Redesigning an antibody against an archaeal L7Ae family protein

The antibody studied here covers a surface of helices and loops, with a little strand, where charged side chains mix with a few nonpolar ones. That surface belongs to a ribosomal L7Ae/L30e/S12e/Gadd45 family protein from Nitrososphaerota, and the sequence may be just one domain. All structures and outcomes below are computed predictions, untested by experiment.

Target: MSKLLAKTLKDAVREKRLVTGARQVMNTAGDSSLVVLSDPNNVALSHKTSESAEKAKVPVMRYGGTSVALGKLCGLQFRVSALAIMGVDDSMVQSIIKENE

Starting antibody Fv: VH: QVQLQESGPGLVAPSQSLSITCTVSGFSLTDYAVNWVRQPPGKGLEWLGMILVDGTTNYNSALKSRLSISKDNSKSQVFLKMNSLHTDDTARYYCARGVMPKFKYWGQGTTLTVSS VL: DIVLTQSPASLSASVGETVTITCRASGNIDKLLAWYQQKQGKSPQLLVYYASKLADGVPSRFSGSGSGTQYSLKINSLQPEDFGSYYCQHGDLTSTTFGGGTKLEIK

Backbone model:
């Protein structure tokens, strides 16, 4: 079930706290609350993006669906292979991660 | 511990150029963006520009023609260069880490006086 | 370009009072707003980010609120160490701007 993730993404989009795209995620990962990756077939992108977040001790979560599904979950008209969410409390981040397991 | 420290010339003549260095420790410039902010004596804060992790720079539109920001990741240094100085550029210059409305770590600032 | 207007420009208050400082944006900034405290001779310190989230180590007597174009910083039970200047800030990935500041003097 991804209800916490969906709500968190919806709120972040509305409040302009969502960053999408590999380059923008890399530029902001250290200052973010959670990084979400959706493209298991792009190992290079996944590895590079997660490296910055891990060095900054920012949680990285793999979304189980496709990049099209993640884009749709955000209410966007394009696929999302990587995103960063800003301004989410640590306890909520942990709840989202547990929900997605 | 995260630290930022500015260093610069202190006093510069009008029409000359300024170069200020921000030396960072406790984090890598490959992971975080850095901003430059100035404060004239007795006045408010003015954002000058930023350099992102990937080296992309963004500048205050009013000052863009005179500003250049660069960095050296291996030396943990960010550089501010400003050309064509005038007395209105007299201020305390800060570097600060962050993006969007969240500049959590600031240097102590360094004072620049532009005077004949 | 977003312009932030703070009010008042200065105020005096006694210890124990509650004060409110406002920041008005020239357009909708979607809660992308922070508040900073600057004590005389010191660097700014982050108090509030994303309009209402309290930075680590900031006393709970500080609170931020607002949406759209109108934002406020509230200080309950003012303490002597709260004197100084306060700045609001709006920013995104490409630019940032600060309000003109509010000087708070403690009697």
């Amino acid at each position: 079930m991804s209800k916490l993730l969906a709500k968190t993404l919806k709120d972040a989009v509305r409040e302009k706290r969502l960053v999408t795209g590999a380059r923008q995620v890399m530029n902001t990962a250290g200052d973010s609350s959670l990084v979400v990756l959706s493209d298991p077939n792009n190992v290079a992108l996944s590895h590079k993006t997660s490296e910055s977040a891990e060095k900054a001790k920012v949680p990285v979560m793999r979304y189980g669906g496709t990049s099209v599904a993640l884009g749709k979950l955000c209410g966007l008209q394009f696929r999302v292979s990587a995103l960063a969410i800003m301004g989410v409390d640590d306890s909520m981040v942990q709840s989202i991660i547990k929900e997605n397991e | 511990q995260v630290q930022l420290q500015e260093s610069g010339p202190g006093l510069v003549a009008p029409s000359q150029s300024l170069s200020i260095t921000c030396t960072v420790s406790g984090f890598s410039l490959t992971d975080y963006a850095v901003n430059w902010v100035r404060q004239p004596p007795g006045k408010g804060l003015e954002w000058l520009g930023m350099i992102l992790v990937d080296g992309t720079t963004n500048y205050n539109s009013a000052l863009k023609s005179r500003l250049s920001i660069s960095k050296d990741n291996s030396k943990s240094q960010v550089f501010l260069k400003m050309n064509s100085l005038h007395t209105d550029d007299t201020a305390r210059y800060y570097c600060a880490r962050g993006v969007m409305p969240k500049f959590k770590y600031w240097g102590q600032g360094t004072t620049l006086t532009v005077s004949s | 370009d977003i312009v932030l207007t703070q009010s008042p420009a200065s105020l005096s208050a006694s210890v124990g009072e509650t004060v409110t400082i406002t920041c008005r944006a020239s357009g909708n900034i979607d809660k992308l707003l922070a508040w900073y405290q600057q004590k005389q001779g010191k660097s700014p310190q982050l108090l509030v980010y994303y309009a209402s989230k309290l930075a680590d180590g900031v006393p709970s007597r500080f609170s931020g609120s607002g949406s759209g174009t109108q934002y406020s910083l509230k200080i309950n039970s003012l303490q002597p160490e709260d004197f100084g200047s306060y700045y609001c800030q709006h920013g995104d990935l490409t630019s940032t701007t600060f309000g003109g500041g509010t000087k708070l003097e403690i009697k």

Numbering runs sequentially along each chain. Antibody residues are marked heavy or light, and all others belong to the target. Each variant makes one replacement in the reference, the best design so far, which at first is the starting antibody.

1. True or false: light Y50D makes the antibody a weaker binder of the target. True, it is predicted to become far weaker. In the reference, this CDR-L2 tyrosine rests against target loop residues R17, M86 and G87. Aspartate might seem a natural partner for arginine, but it lacks the broad ring, and no reliable pose emerges.

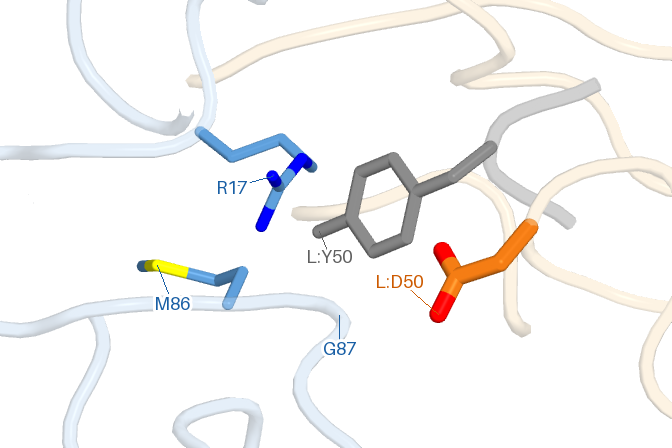
Light Y50D beside target R17, M86 and G87, with the old side chain gray, the new one orange and target residues blue. Dashes in these pictures mark polar contacts in a single prediction; the description keeps to bonds found in a majority of the models.

2. What does light Y50H do to binding? It greatly weakens predicted binding. Histidine only grazes R17 and G87 and misses M86. Heavy V99 gains contacts, but light K31 loses its salt bridge to E15, light L32 leaves K16, and heavy Y32 leaves target D31. A smaller, more polar ring apparently cannot stand in for tyrosine.

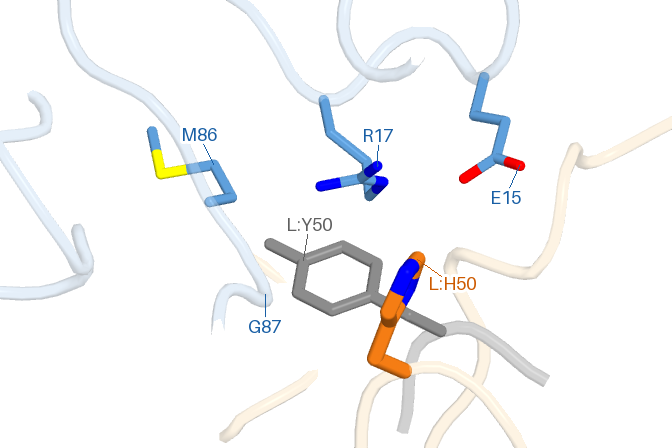
Light Y50H with target E15, R17, M86 and G87.

3. Say what light Y50M does to the interaction with the target. It sharply loosens the modelled interaction, leaving no trustworthy pose. Methionine is nonpolar and fairly long, but flexible. Covering R17, M86 and G87 probably takes tyrosine's flat, rigid shape as well.

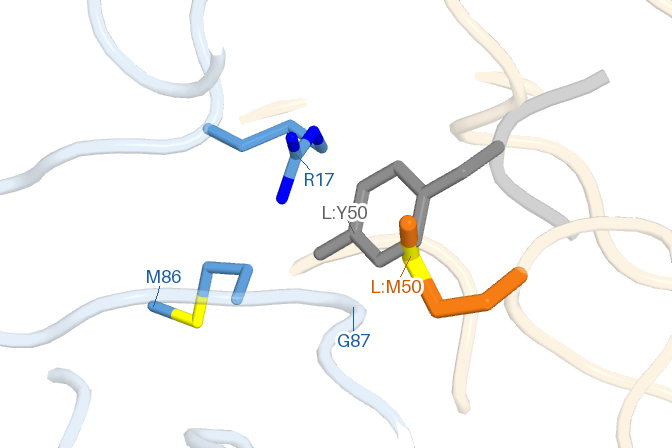
Light Y50M with target R17, M86 and G87.

4. Can you help me understand how heavy Y32K affects recognition of the target? Predicted recognition suffers. This CDR-H1 tyrosine lies against target G30, D31 and A56. Lysine keeps only G30, adding a hydrogen bond to its backbone, and forms no salt bridge with target D31. Heavy D54 also loses packing on R23, and light L93 on T28. The ring's coverage seems worth more than the new bond.

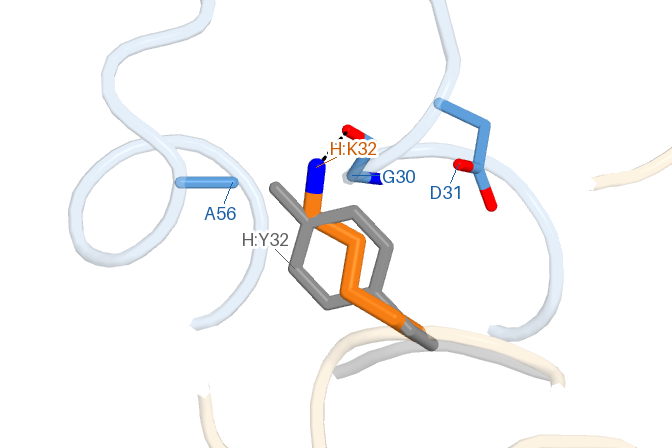
Heavy Y32K with target G30, D31 and A56.

5. Does the light Y50N variant gain or lose affinity compared with the reference? It loses a great deal of predicted affinity, and cannot be placed with confidence. Asparagine is neutral, so aspartate's charge is unlikely to be the whole problem. All four replacements suggest that R17, M86 and G87 need a large aromatic face.

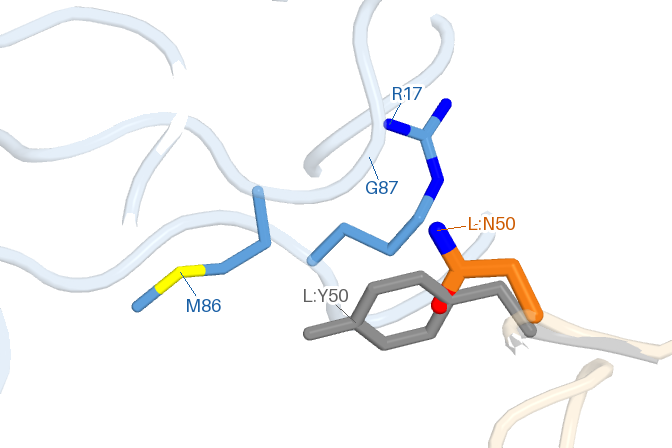
Light Y50N laid onto the earlier design's pose, with target R17, M86 and G87.

6. True or false: light L32F makes the antibody a weaker binder. True, predicted binding falls steeply. The CDR-L1 leucine packs against K16, and phenylalanine reaches R17 too. New polar contacts form elsewhere, but heavy D31 loses its salt bridge to K55, while heavy Y32 and heavy D54 lose packing. The extra bulk may shift the whole antibody.

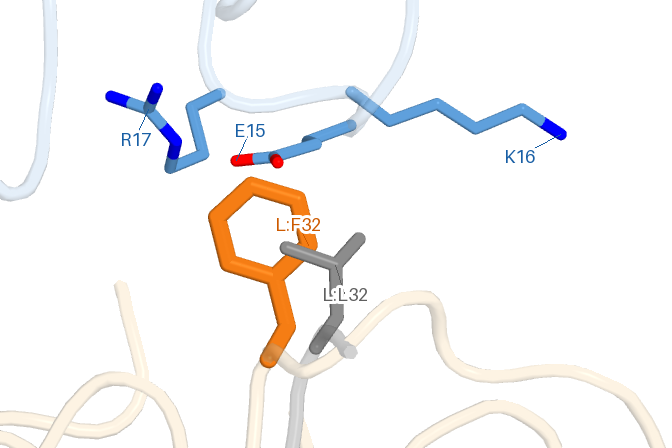
Light L32F with target E15, K16 and R17.

7. What does light K53N do to binding? It strengthens predicted binding, and the variant becomes the reference. The CDR-L2 lysine packs on G87 and hydrogen-bonds to its backbone, whereas asparagine just brushes G87, V88 and D89. Across the interface, heavy T30 gains a backbone hydrogen bond to K48 and heavy D31 a salt bridge to it, though packing on A56 and T28 is lost. The benefit may come from this resettling, since the local contacts do not explain it.

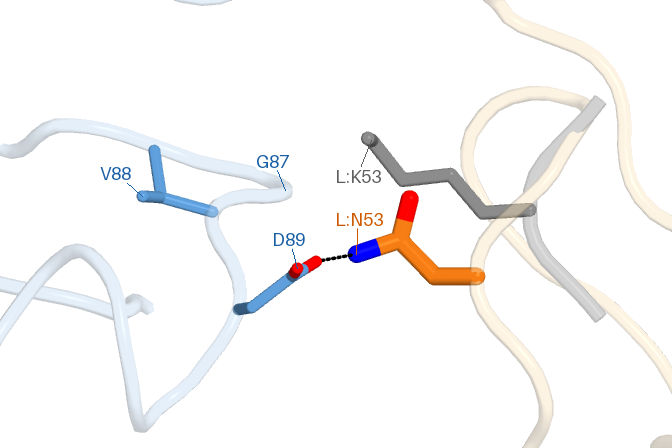
Light K53N with target G87, V88 and D89.

8. Say what heavy V53P does to the interaction. It loosens the modelled interaction. This CDR-H2 valine packs against target helix residue N27 and makes a backbone hydrogen bond to it. Proline keeps only the packing. Heavy T30 and heavy D31 also lose their bonds to K48, and the latter its packing on S52, so proline's constrained backbone may disturb the neighbouring loop.

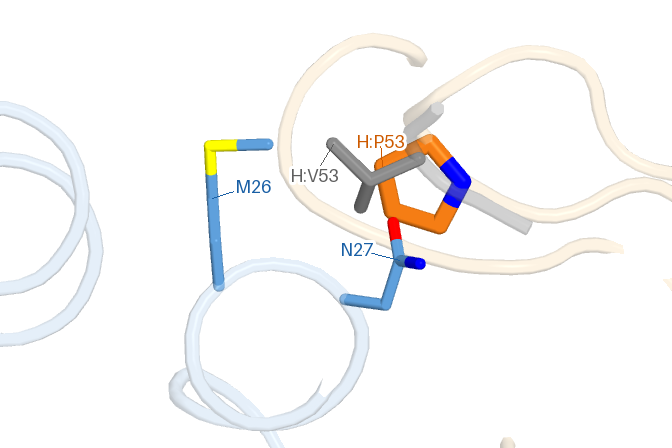
Heavy V53P with target M26 and N27.

9. I wonder, how does heavy L52W affect recognition of the target? Predicted recognition improves, and this variant becomes the reference. Leucine at this CDR-H2 position touches N27 alone, while tryptophan spans N27 and T28. The wider cover on the helix probably outweighs the loss, in this model, of the heavy V53 backbone hydrogen bond to N27.

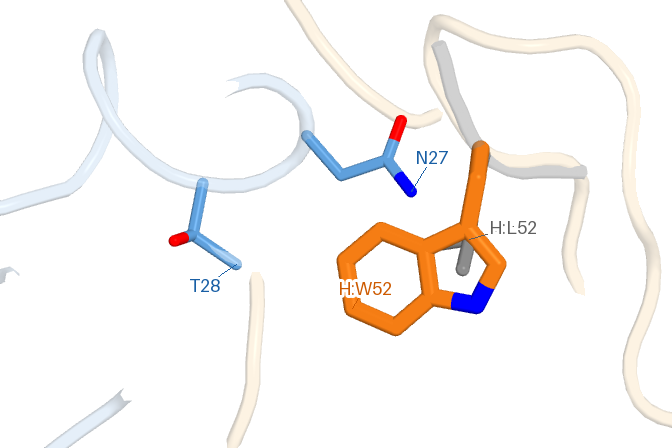
Heavy L52W with target N27 and T28.

10. Does the heavy T30E variant gain or lose affinity? Neither; predicted affinity is about the same, so the reference stays. The CDR-H1 threonine bonds to K48 through both backbone and side chain. Glutamate keeps the backbone bond but forms no salt bridge, suggesting that the side-chain bond is dispensable.

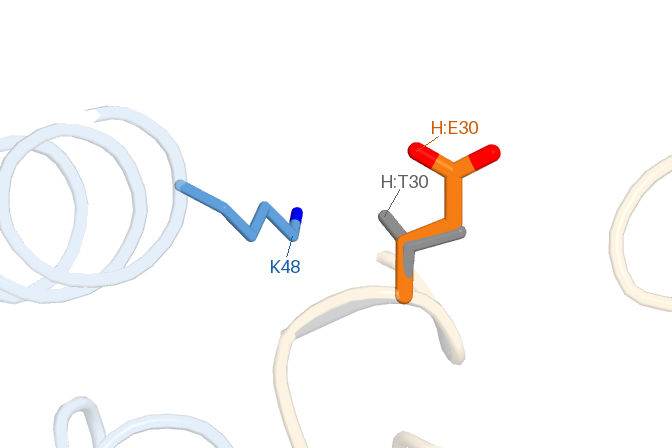
Heavy T30E with target K48.

11. True or false: light L93G makes the antibody a weaker binder. True, it is expected to be much weaker, and no dependable pose is found. The CDR-L3 leucine sits against V19 in a target strand and Q24 in a helix. Glycine removes that nonpolar cover and may also make the loop floppier.

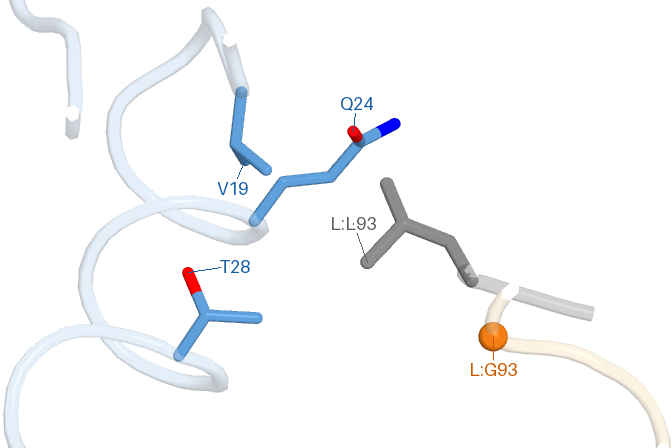
Light L93G with target V19, Q24 and T28.

12. What does heavy T30Y do to binding? It weakens predicted binding. Tyrosine gives up both of threonine's hydrogen bonds to K48 and merely skims S52. Since glutamate keeps the backbone bond at no evident cost, the bulky ring probably hurts by displacing that bond.

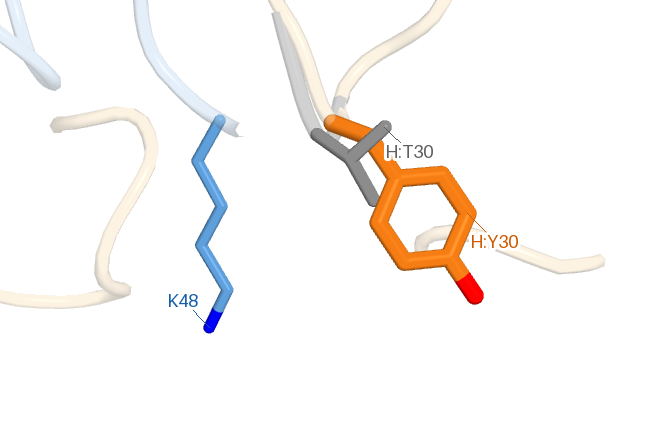
Heavy T30Y with target K48.

13. Say what light D30G does to the interaction. It tightens the modelled interaction, giving a new reference. The CDR-L1 aspartate packs against E15 and K16 and forms a salt bridge with K16, while glycine hardly touches either. Next door, light K31 trades its salt bridge to E15 for a backbone-to-backbone hydrogen bond with it, and gains packing on R17. Glycine may let the loop settle closer, while removing a negative charge near E15.

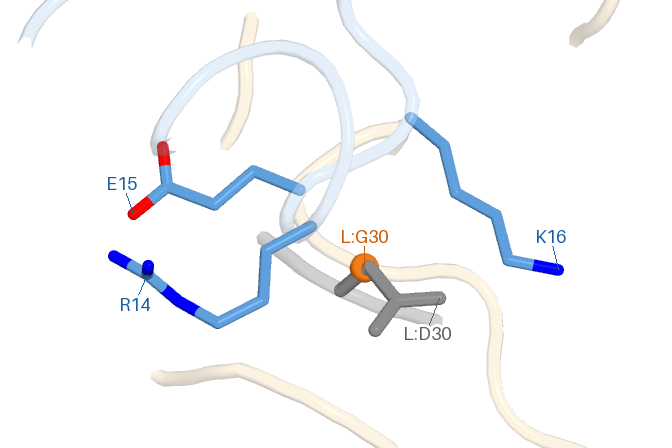
Light D30G with target R14, E15 and K16.

14. Can you help me see how heavy D54P affects recognition? Predicted recognition suffers badly. This CDR-H2 aspartate packs on R23 and N27, forms a salt bridge with R23, and hydrogen-bonds to N27 through backbone and side chain. Proline retains only packing on N27. The heavy-chain bonds to K48 and S52 also vanish, and new packing on K55 and T28 does not compensate. Lost charge and altered backbone could both contribute.

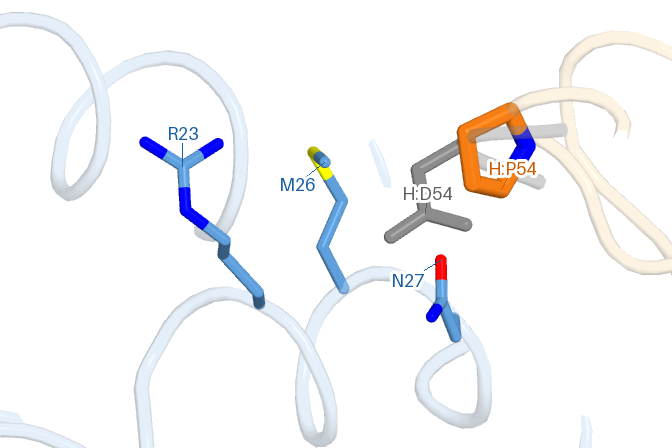
Heavy D54P with target R23, M26 and N27.

15. Does the light N53Y variant gain or lose affinity? Neither; predicted affinity is essentially conserved, and the reference stands. By now the asparagine hydrogen-bonds to the G87 backbone. Tyrosine does so too and adds packing on G87 and D89, yet the extra contact brings no apparent benefit.

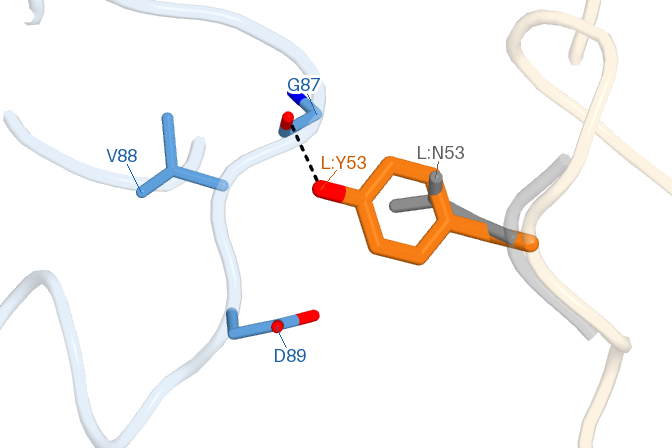
Light N53Y with target G87, V88 and D89.

16. True or false: light N53I makes the antibody a weaker binder. False; its predicted binding barely shifts, and asparagine is kept. Isoleucine packs against G87 without the hydrogen bond, which therefore seems optional. Three quite different neutral side chains do similarly here, hinting that the earlier gain comes from removing lysine.

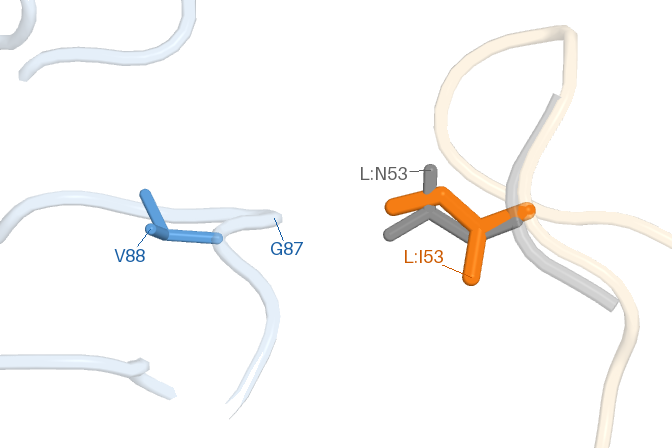
Light N53I with target G87 and V88.

17. What does light N28D do to binding? Nothing notable; predicted binding holds steady, and the reference is unchanged. Both side chains at this CDR-L1 position only brush K16. The new negative charge forms no salt bridge, probably because it lies at the rim of the interface.

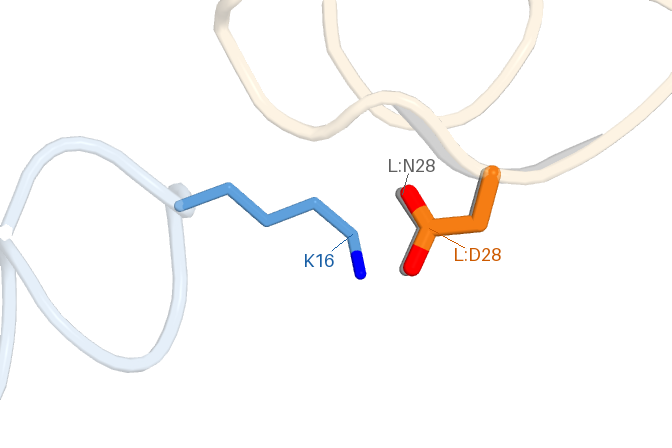
Light N28D with target K16.

The best design is variant 13, which combines heavy L52W with light D30G/K53N. It is predicted to bind far better than the starting antibody, with a confidently modelled interface.

Final antibody Fv: VH: QVQLQESGPGLVAPSQSLSITCTVSGFSLTDYAVNWVRQPPGKGLEWLGMIWVDGTTNYNSALKSRLSISKDNSKSQVFLKMNSLHTDDTARYYCARGVMPKFKYWGQGTTLTVSS VL: DIVLTQSPASLSASVGETVTITCRASGNIGKLLAWYQQKQGKSPQLLVYYASNLADGVPSRFSGSGSGTQYSLKINSLQPEDFGSYYCQHGDLTSTTFGGGTKLEIK

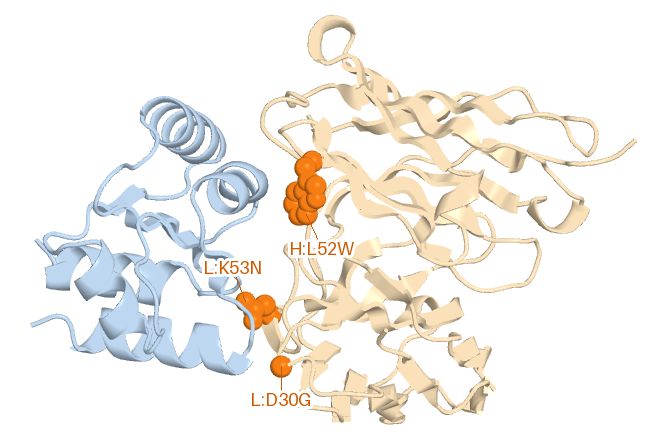
The whole final complex, with the target pale blue, the antibody pale orange and side chains that differ from the start as orange spheres.

Against this target, the predictions favor a light chain with tyrosine at light 50 over R17, M86 and G87, leucine at light 93 against V19 and Q24, and leucine rather than phenylalanine at light 32 beside K16. Glycine at light 30 suits the E15 loop better than aspartate, even without the salt bridge. Light 53 accepts varied neutral side chains, and light 28 takes asparagine or aspartate.

On the target's helices, they favor tryptophan at heavy 52 across N27 and T28, aspartate at heavy 54 for R23 and N27, and tyrosine at heavy 32 over target G30 and D31. Threonine or glutamate at heavy 30 preserves the backbone bond to K48. Heavy D31 pairs with K48 and K55, though no variant tests it directly.

The predictions argue against proline at heavy 53 or 54, a bulky ring at heavy 30 or light 32, and giving up the packing of light Y50, light L93 or heavy Y32. They also give no support to adding a charge merely because an opposite one lies nearby.